Client: A tyrosine on one of the target's strands sits in a hydrophobic patch ringed by charged residues, and that is the site I am interested in. The target is immunoglobulin superfamily member 11-like isoform X1, from Micropterus, and the design is a 64-residue minibinder.

Target sequence: MFNLQVTSTTMQLLALACLCLLTRSGTTFADEHEPVTIKVNKMSDVILPCSLGTNEDIESKLFVWKKSGQKAVFYYDEHDGFGLGRFKGRVSHFPDGLKYGNASIIIRNTKLSDSGNYICDFPRLQPRQKFHIQLVVEPLILKVKKGRDVVLPCSLSSKENIEFKRFDWKKDGQKKVFLYDVGTHYNNGRAGQAWQFKGRVSHFPDELKYGNASITIRNTKVIDSGVYTCDFPDLQPSQIINIQLVVVVVGGECFH

Starting binder: MARFRVDLRNPDDRLAIARGRAYLQGDEDGERLADRLIARMSDAETRRMFRLYLGYAEEQERRQ

Backbone model:
């Protein structure tokens, strides 16, 4: 009896989702119907976008970030912005963007428990609108067979051009894997690159203009297993992306 | 630094704290109630509500 109504409602939801995606192509404005979904690796930093489409100055405004069904995340009131509860010291905003309506926040060192639906709210805005973001924090574990190549993905969500920026890759917080610095890269043991990676790491030069700092580790070894960080120290704000690599031996328990 | 002094003997402060909690910590029903209340409040009243709750919450954290 109501199958057509369910189908019609489903089609209406799909149409609204498509419209919201089009308006979110770099826009600062989202209605409450269709949240933006952002996926990030555990321990990585993530930007939760929120910008007014009017680009009005919000330096003197009140805005609040909430996690739906839970405690407030970030509070901004007249030049004073700070994280709350378990977000103290891990969340900040973008002061230079406030005059252009940018109320975005960055959550650093994300945890699995940070996953959820976030709301950016301007309680005094008329008409009042709330911006919804679904955050998914997940472990990124890449498994590769010993001797195969692996791509460690690292792409900025902004897709900003990084050809003239710096990014570096480290293993386990300290071992230098790959350094790129304004058109120069170091893969031959220079700039303190760890000996285990010498000559085995490459990047994607044609992708730099789209914010892609991914690397390939060739001929992977079991000792390559570990936690890799991709760090953009010169960005405003700086960002870190984390990946766990597991190099496995094929054929189980026998090694020849 | 203290955000605001909170006087729990003052019924106006207690009411502001309860409203701030409903908005900042409430479930969906509490959030909807707080949204209706904010719509009828001045800008100064809204900021006072949040500042008082945040001061109260900060003080409770220090006592643990």

How do they fit together?

Consultant: The structures and outcomes I describe all come from a structural model, so they are likely but have not been verified by measurement. Your tyrosine is Tyr75, flanked on the target by Leu62 and Leu84. The binder's third helix covers this patch with Phe50 and Leu54, while its Arg47 and Arg51 pair with target Asp77. The first helix lays Tyr23 against target Val64 and Lys66, and the second presents acidic side chains to target Lys66, Arg128 and Lys130.

Each variant is compared with the parent sequence, meaning the best design so far, and its mutations are carried forward only if it improves on that design.

Client: What does Arg21Ala+Leu33Glu do to the binder?

Consultant: Computed binding goes down. Neither position has a stable contact with the target before or after, although binder Arg3 loses its packing against target Phe82, and binder Arg47 against target Leu62. The mutations may disturb the binder's own helices, but the contacts do not establish a cause.

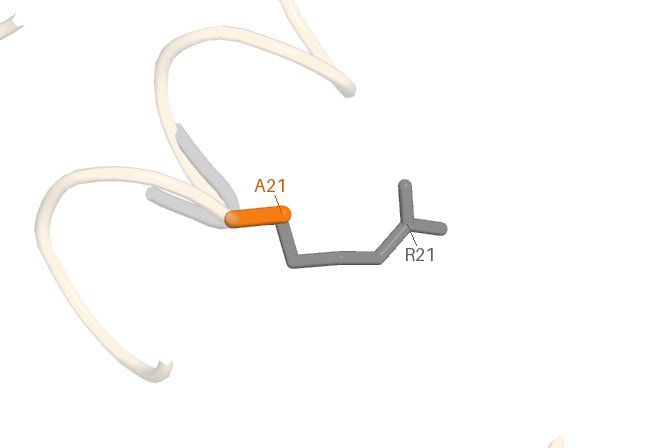
Arg21Ala, with the old side chain in gray and the new one in orange; target residues, blue in the close-ups, are too distant to appear here. Throughout, dashed lines are the polar contacts of just the one model drawn; the text follows the consensus of the predictions, so the two can differ.

Client: And Glu61Lys, near the end of the third helix?

Consultant: It is predicted to be neutral. Either side chain only grazes target Gly85, which may be why reversing the charge matters so little at this edge of the interface.

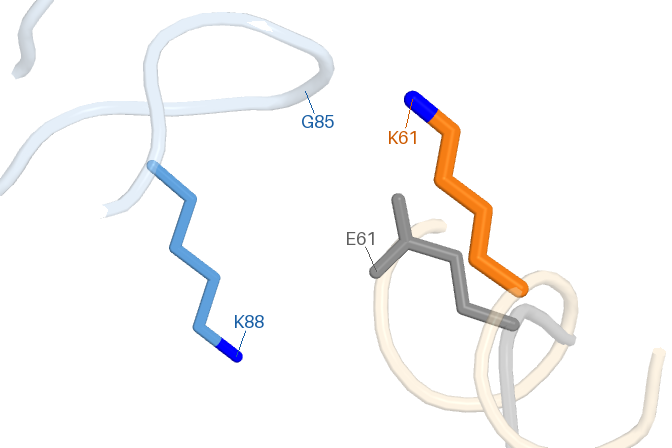
Glu61Lys beside target Gly85 and Lys88.

Client: How about Arg51Trp?

Consultant: That variant is predicted to bind far worse. The arginine forms salt bridges with target Asp77 and Glu78, and with tryptophan the binder has no reliable placement. A bulky, uncharged ring is probably a poor substitute for a flexible cation beside those acids.

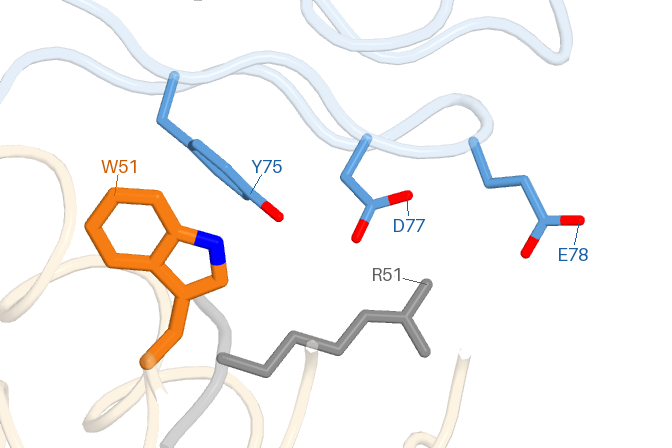
Arg51Trp overlaid on the parent pose, with target Tyr75, Asp77 and Glu78.

Client: What happens with Arg47Tyr, one helical turn earlier?

Consultant: It comes out about level in the prediction. Arg47 hydrogen-bonds to the backbone of target Ser60, rests against Leu62 and pairs with Asp77. Tyrosine instead lies against target Asp77 and His79 and hydrogen-bonds to the histidine. The new contacts seem to compensate for the old, so position 47 does not appear to need a charge.

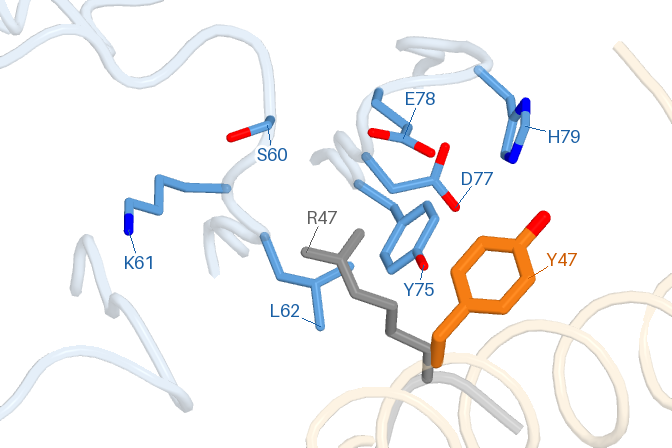
Arg47Tyr among target residues including Ser60, Leu62, Asp77 and His79.

Client: What about Asp35Pro, in the second helix?

Consultant: This mutation is predicted to be deleterious. Aspartate forms salt bridges with target Arg128 and Lys130, whereas proline only brushes Arg128. Binder Tyr23 gains contacts with target Pro123 and Arg128, apparently without making up the difference. Proline also lacks the backbone amide hydrogen a helix uses, so the cost may be structural as much as electrostatic.

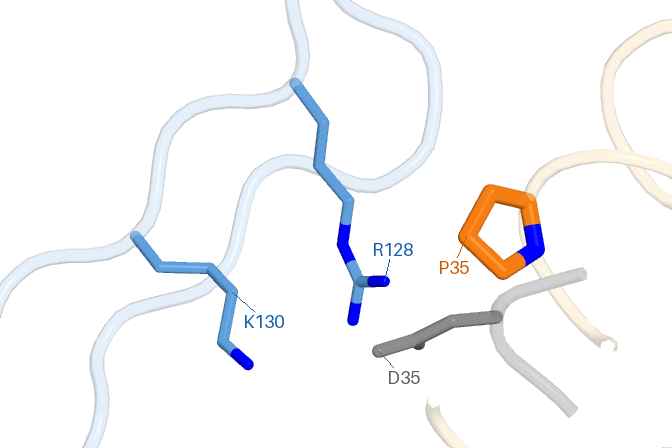
Asp35Pro facing target Arg128 and Lys130.

Client: And Glu31Asp, on the same helix?

Consultant: Computed binding is essentially unchanged. The shorter acid keeps the salt bridges to target Lys66 and Lys130 and also touches Gln70. Either length seems able to deliver a negative charge to these lysines.

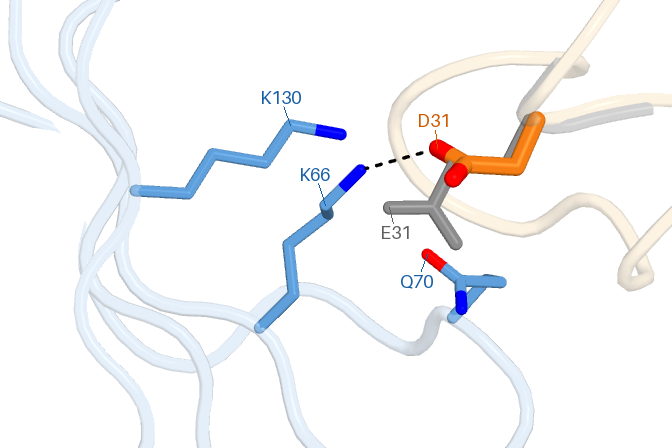
Glu31Asp with target Lys66, Gln70 and Lys130, the old binder overlaid on the new pose.

Client: How does Thr46Pro fare?

Consultant: It comes out far behind in the prediction. Threonine packs against target Arg124 and hydrogen-bonds to it, while the proline variant cannot be placed with confidence. Losing the hydroxyl and distorting the third helix could both contribute.

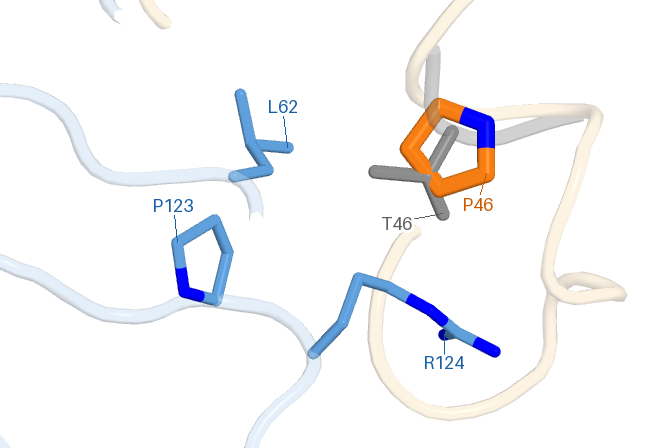
Thr46Pro near target Leu62, Pro123 and Arg124.

Client: What does Leu54Lys do?

Consultant: The variant is predicted to bind worse. Leucine covers target Tyr75 and Leu84, but lysine leaves them for Phe82, and binder Arg3 loses its contacts with target Asp80 and Phe82. This hydrophobic surface probably prefers a branched, nonpolar side chain.

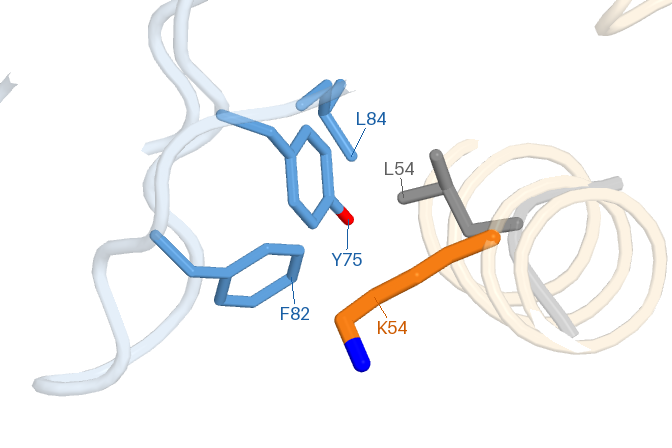
Leu54Lys with target Tyr75, Phe82 and Leu84.

Client: And Arg47His+Arg51Lys?

Consultant: Together they are predicted to be neutral. His47 gives up the arginine's contacts with target Ser60 and Leu62, but touches and hydrogen-bonds to Asp77. Lys51 keeps the salt bridge to target Glu78 and loses the one to Asp77. Retaining a cation at 51 may be what makes the pair tolerable.

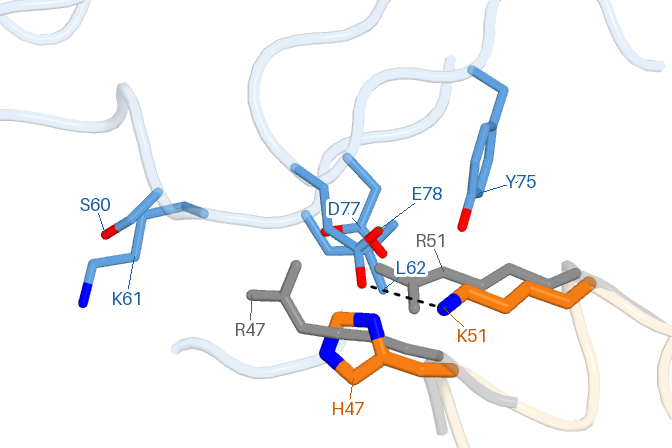
Arg47His+Arg51Lys near target Ser60, Leu62, Tyr75, Asp77 and Glu78.

Client: What about Tyr23Arg, in the first helix?

Consultant: Computed binding goes down sharply. The tyrosine lies on target Val64 and Lys66, hydrogen-bonds to Asp121 and has a backbone hydrogen bond with Lys66. With arginine, no dependable pose emerges. It could in principle pair with target Asp121, but it removes the ring and brings positive charge near Lys66, a likely mismatch.

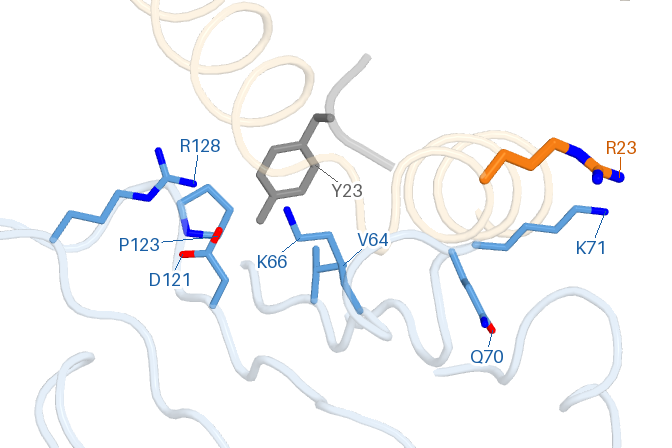
Tyr23Arg overlaid on the parent pose, with target residues including Val64, Lys66 and Asp121.

Client: How does Phe50Leu compare?

Consultant: It is predicted to bind better, and it replaces the starting design as the parent sequence. Phenylalanine contacts target Leu62, Tyr75 and Pro123, while leucine keeps only Leu62 and Tyr75. The smaller side chain may settle more comfortably into the patch, though the contacts alone do not explain the gain.

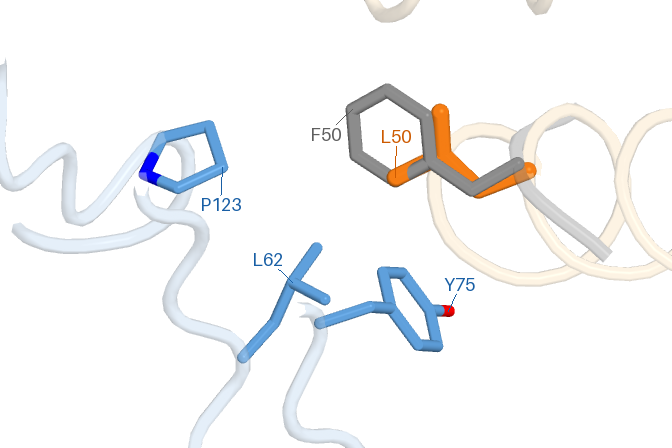
Phe50Leu with target Leu62, Tyr75 and Pro123.

Client: On that background, what does Arg3Glu+Arg51Phe do?

Consultant: The pair is predicted to be strongly deleterious. In this parent, Arg3 sits in a loop without a persistent target contact, while Arg51 pairs with target Asp77 and Glu78. The variant's placement is uncertain. Given Arg51Trp, I suspect the aromatic ring at 51, but the two mutations are not separated here.

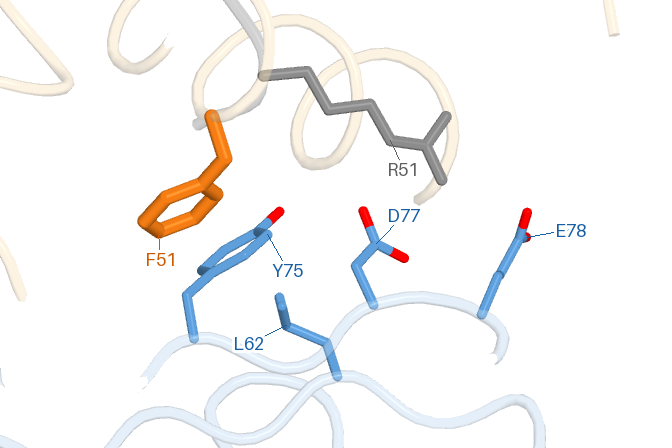
Arg51Phe overlaid on the parent pose, with target Leu62, Tyr75, Asp77 and Glu78.

Client: And Gln25Phe+Arg47Ile?

Consultant: This variant comes out ahead in the prediction, so both mutations join Phe50Leu in the parent sequence. Gln25 touches target Lys71, and phenylalanine extends that contact to Ala72. Ile47 simply rests against target Asp77, giving up the arginine's contacts with Ser60 and Leu62 and its salt bridges to Asp77 and Glu78.

Elsewhere, binder Tyr23 reaches target Pro123, binder Glu28 gains a backbone hydrogen bond with target Gln70, and binder Thr46 trades its hydrogen bond to target Arg124 for packing against Leu62. Broader packing may account for the gain, but neither mutation can take the credit alone.

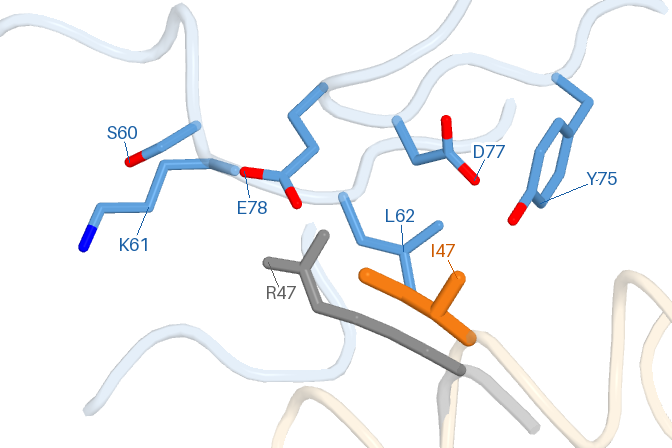
Arg47Ile among target residues including Ser60, Leu62, Asp77 and Glu78.

Client: What happens with Asp35Asn?

Consultant: Computed binding stays about the same, so the parent sequence keeps aspartate. Asparagine loses the salt bridges to target Arg128 and Lys130, but still lies against Arg128 and hydrogen-bonds to it. It also removes a negative charge close to target Asp121, so lost attraction and relieved repulsion may roughly cancel.

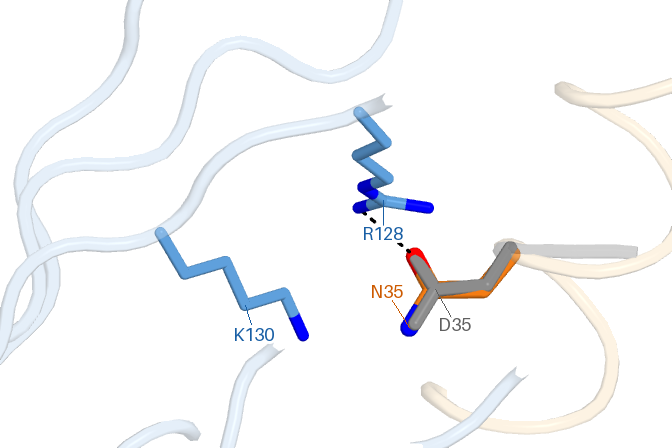
Asp35Asn beside target Arg128 and Lys130.

Client: How about Leu50Ile+Arg51His?

Consultant: That combination is predicted to bind worse. Ile50 keeps target Tyr75 but loses Leu62. His51 touches target Tyr75, Asp77 and Phe82, with a hydrogen bond to Asp77 in place of the arginine's salt bridge. Binder Asp43 also ends up near the like charge of target Glu78. Poorer packing at 50 or weaker charge pairing at 51 could be responsible.

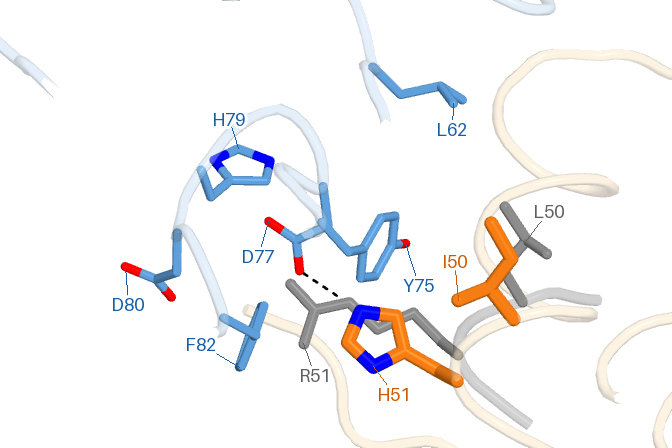
Leu50Ile+Arg51His near target Leu62, Tyr75, Asp77 and Phe82.

Client: What does Asp35Leu+Glu59Arg do?

Consultant: Computed binding goes down steeply. In the parent, Asp35 pairs with target Arg128 and Lys130, Glu59 has no lasting target contact, and the variant gives no trustworthy pose to compare. Since asparagine is tolerated at 35 and proline is not, that position may need polarity more than charge, although Glu59Arg could contribute too.

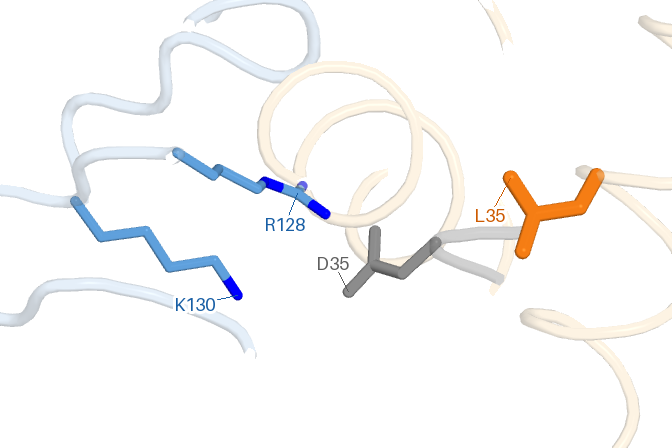
Asp35Leu overlaid on the parent pose, with target Arg128 and Lys130.

Client: And Phe25Gln+Arg51Phe?

Consultant: It falls far behind in the prediction. It removes both the ring lying on target Lys71 and Ala72 and the arginine that rests on target Tyr75 and pairs with Asp77, leaving the binder without a well-defined placement. Earlier parents dock with Gln25, and every variant with phenylalanine or tryptophan at 51 fares very poorly, so Arg51Phe is the likelier cause.

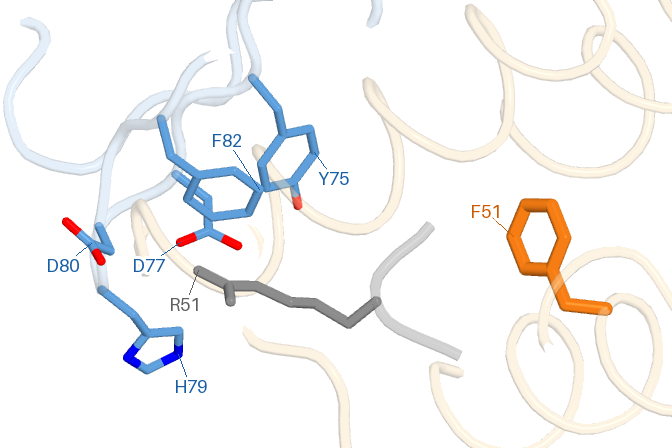
Arg51Phe overlaid on the parent pose, with target residues including Tyr75, Asp77 and Phe82.

Client: Which design is best overall?

Consultant: The one carrying Gln25Phe+Arg47Ile+Phe50Leu, which is predicted to bind far better than the starting design, with a confidently modelled interface.

Final binder: MARFRVDLRNPDDRLAIARGRAYLFGDEDGERLADRLIARMSDAETIRMLRLYLGYAEEQERRQ

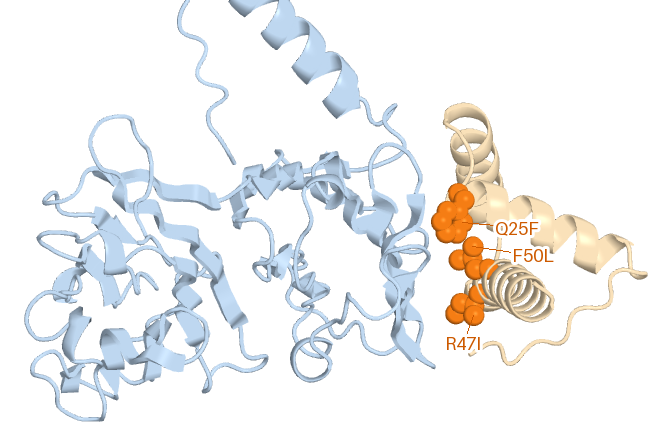
The final complex, with the target in pale blue, the binder in pale orange and the side chains changed from the start as orange spheres.

Client: So what does this target want from a binder?

Consultant: The predictions favor nonpolar cover over the target's Leu62, Tyr75, Phe82 and Leu84, supplied by leucines at binder positions 50 and 54. Beside them, they favor a flexible cation at binder position 51, facing target Asp77 and Glu78. Position 47 is more permissive, with isoleucine favored in combination with phenylalanine at 25.

On the first helix, the favored design keeps Tyr23 against target Val64, Lys66 and Asp121, and a backbone hydrogen bond from Leu24 to target Ala72. Facing the target's basic residues, either acid serves at binder position 31, and aspartate or asparagine at 35. Binder Ile38, Met41, Asp43 and Thr46 surround target Arg124, though of these only Thr46 is varied here.

The predictions argue against proline at helical positions 35 and 46, arginine at 23, lysine at 54 and a large aromatic ring at 51. They also call for care away from the interface, since Arg21Ala+Leu33Glu lowers computed binding without either position steadily touching the target.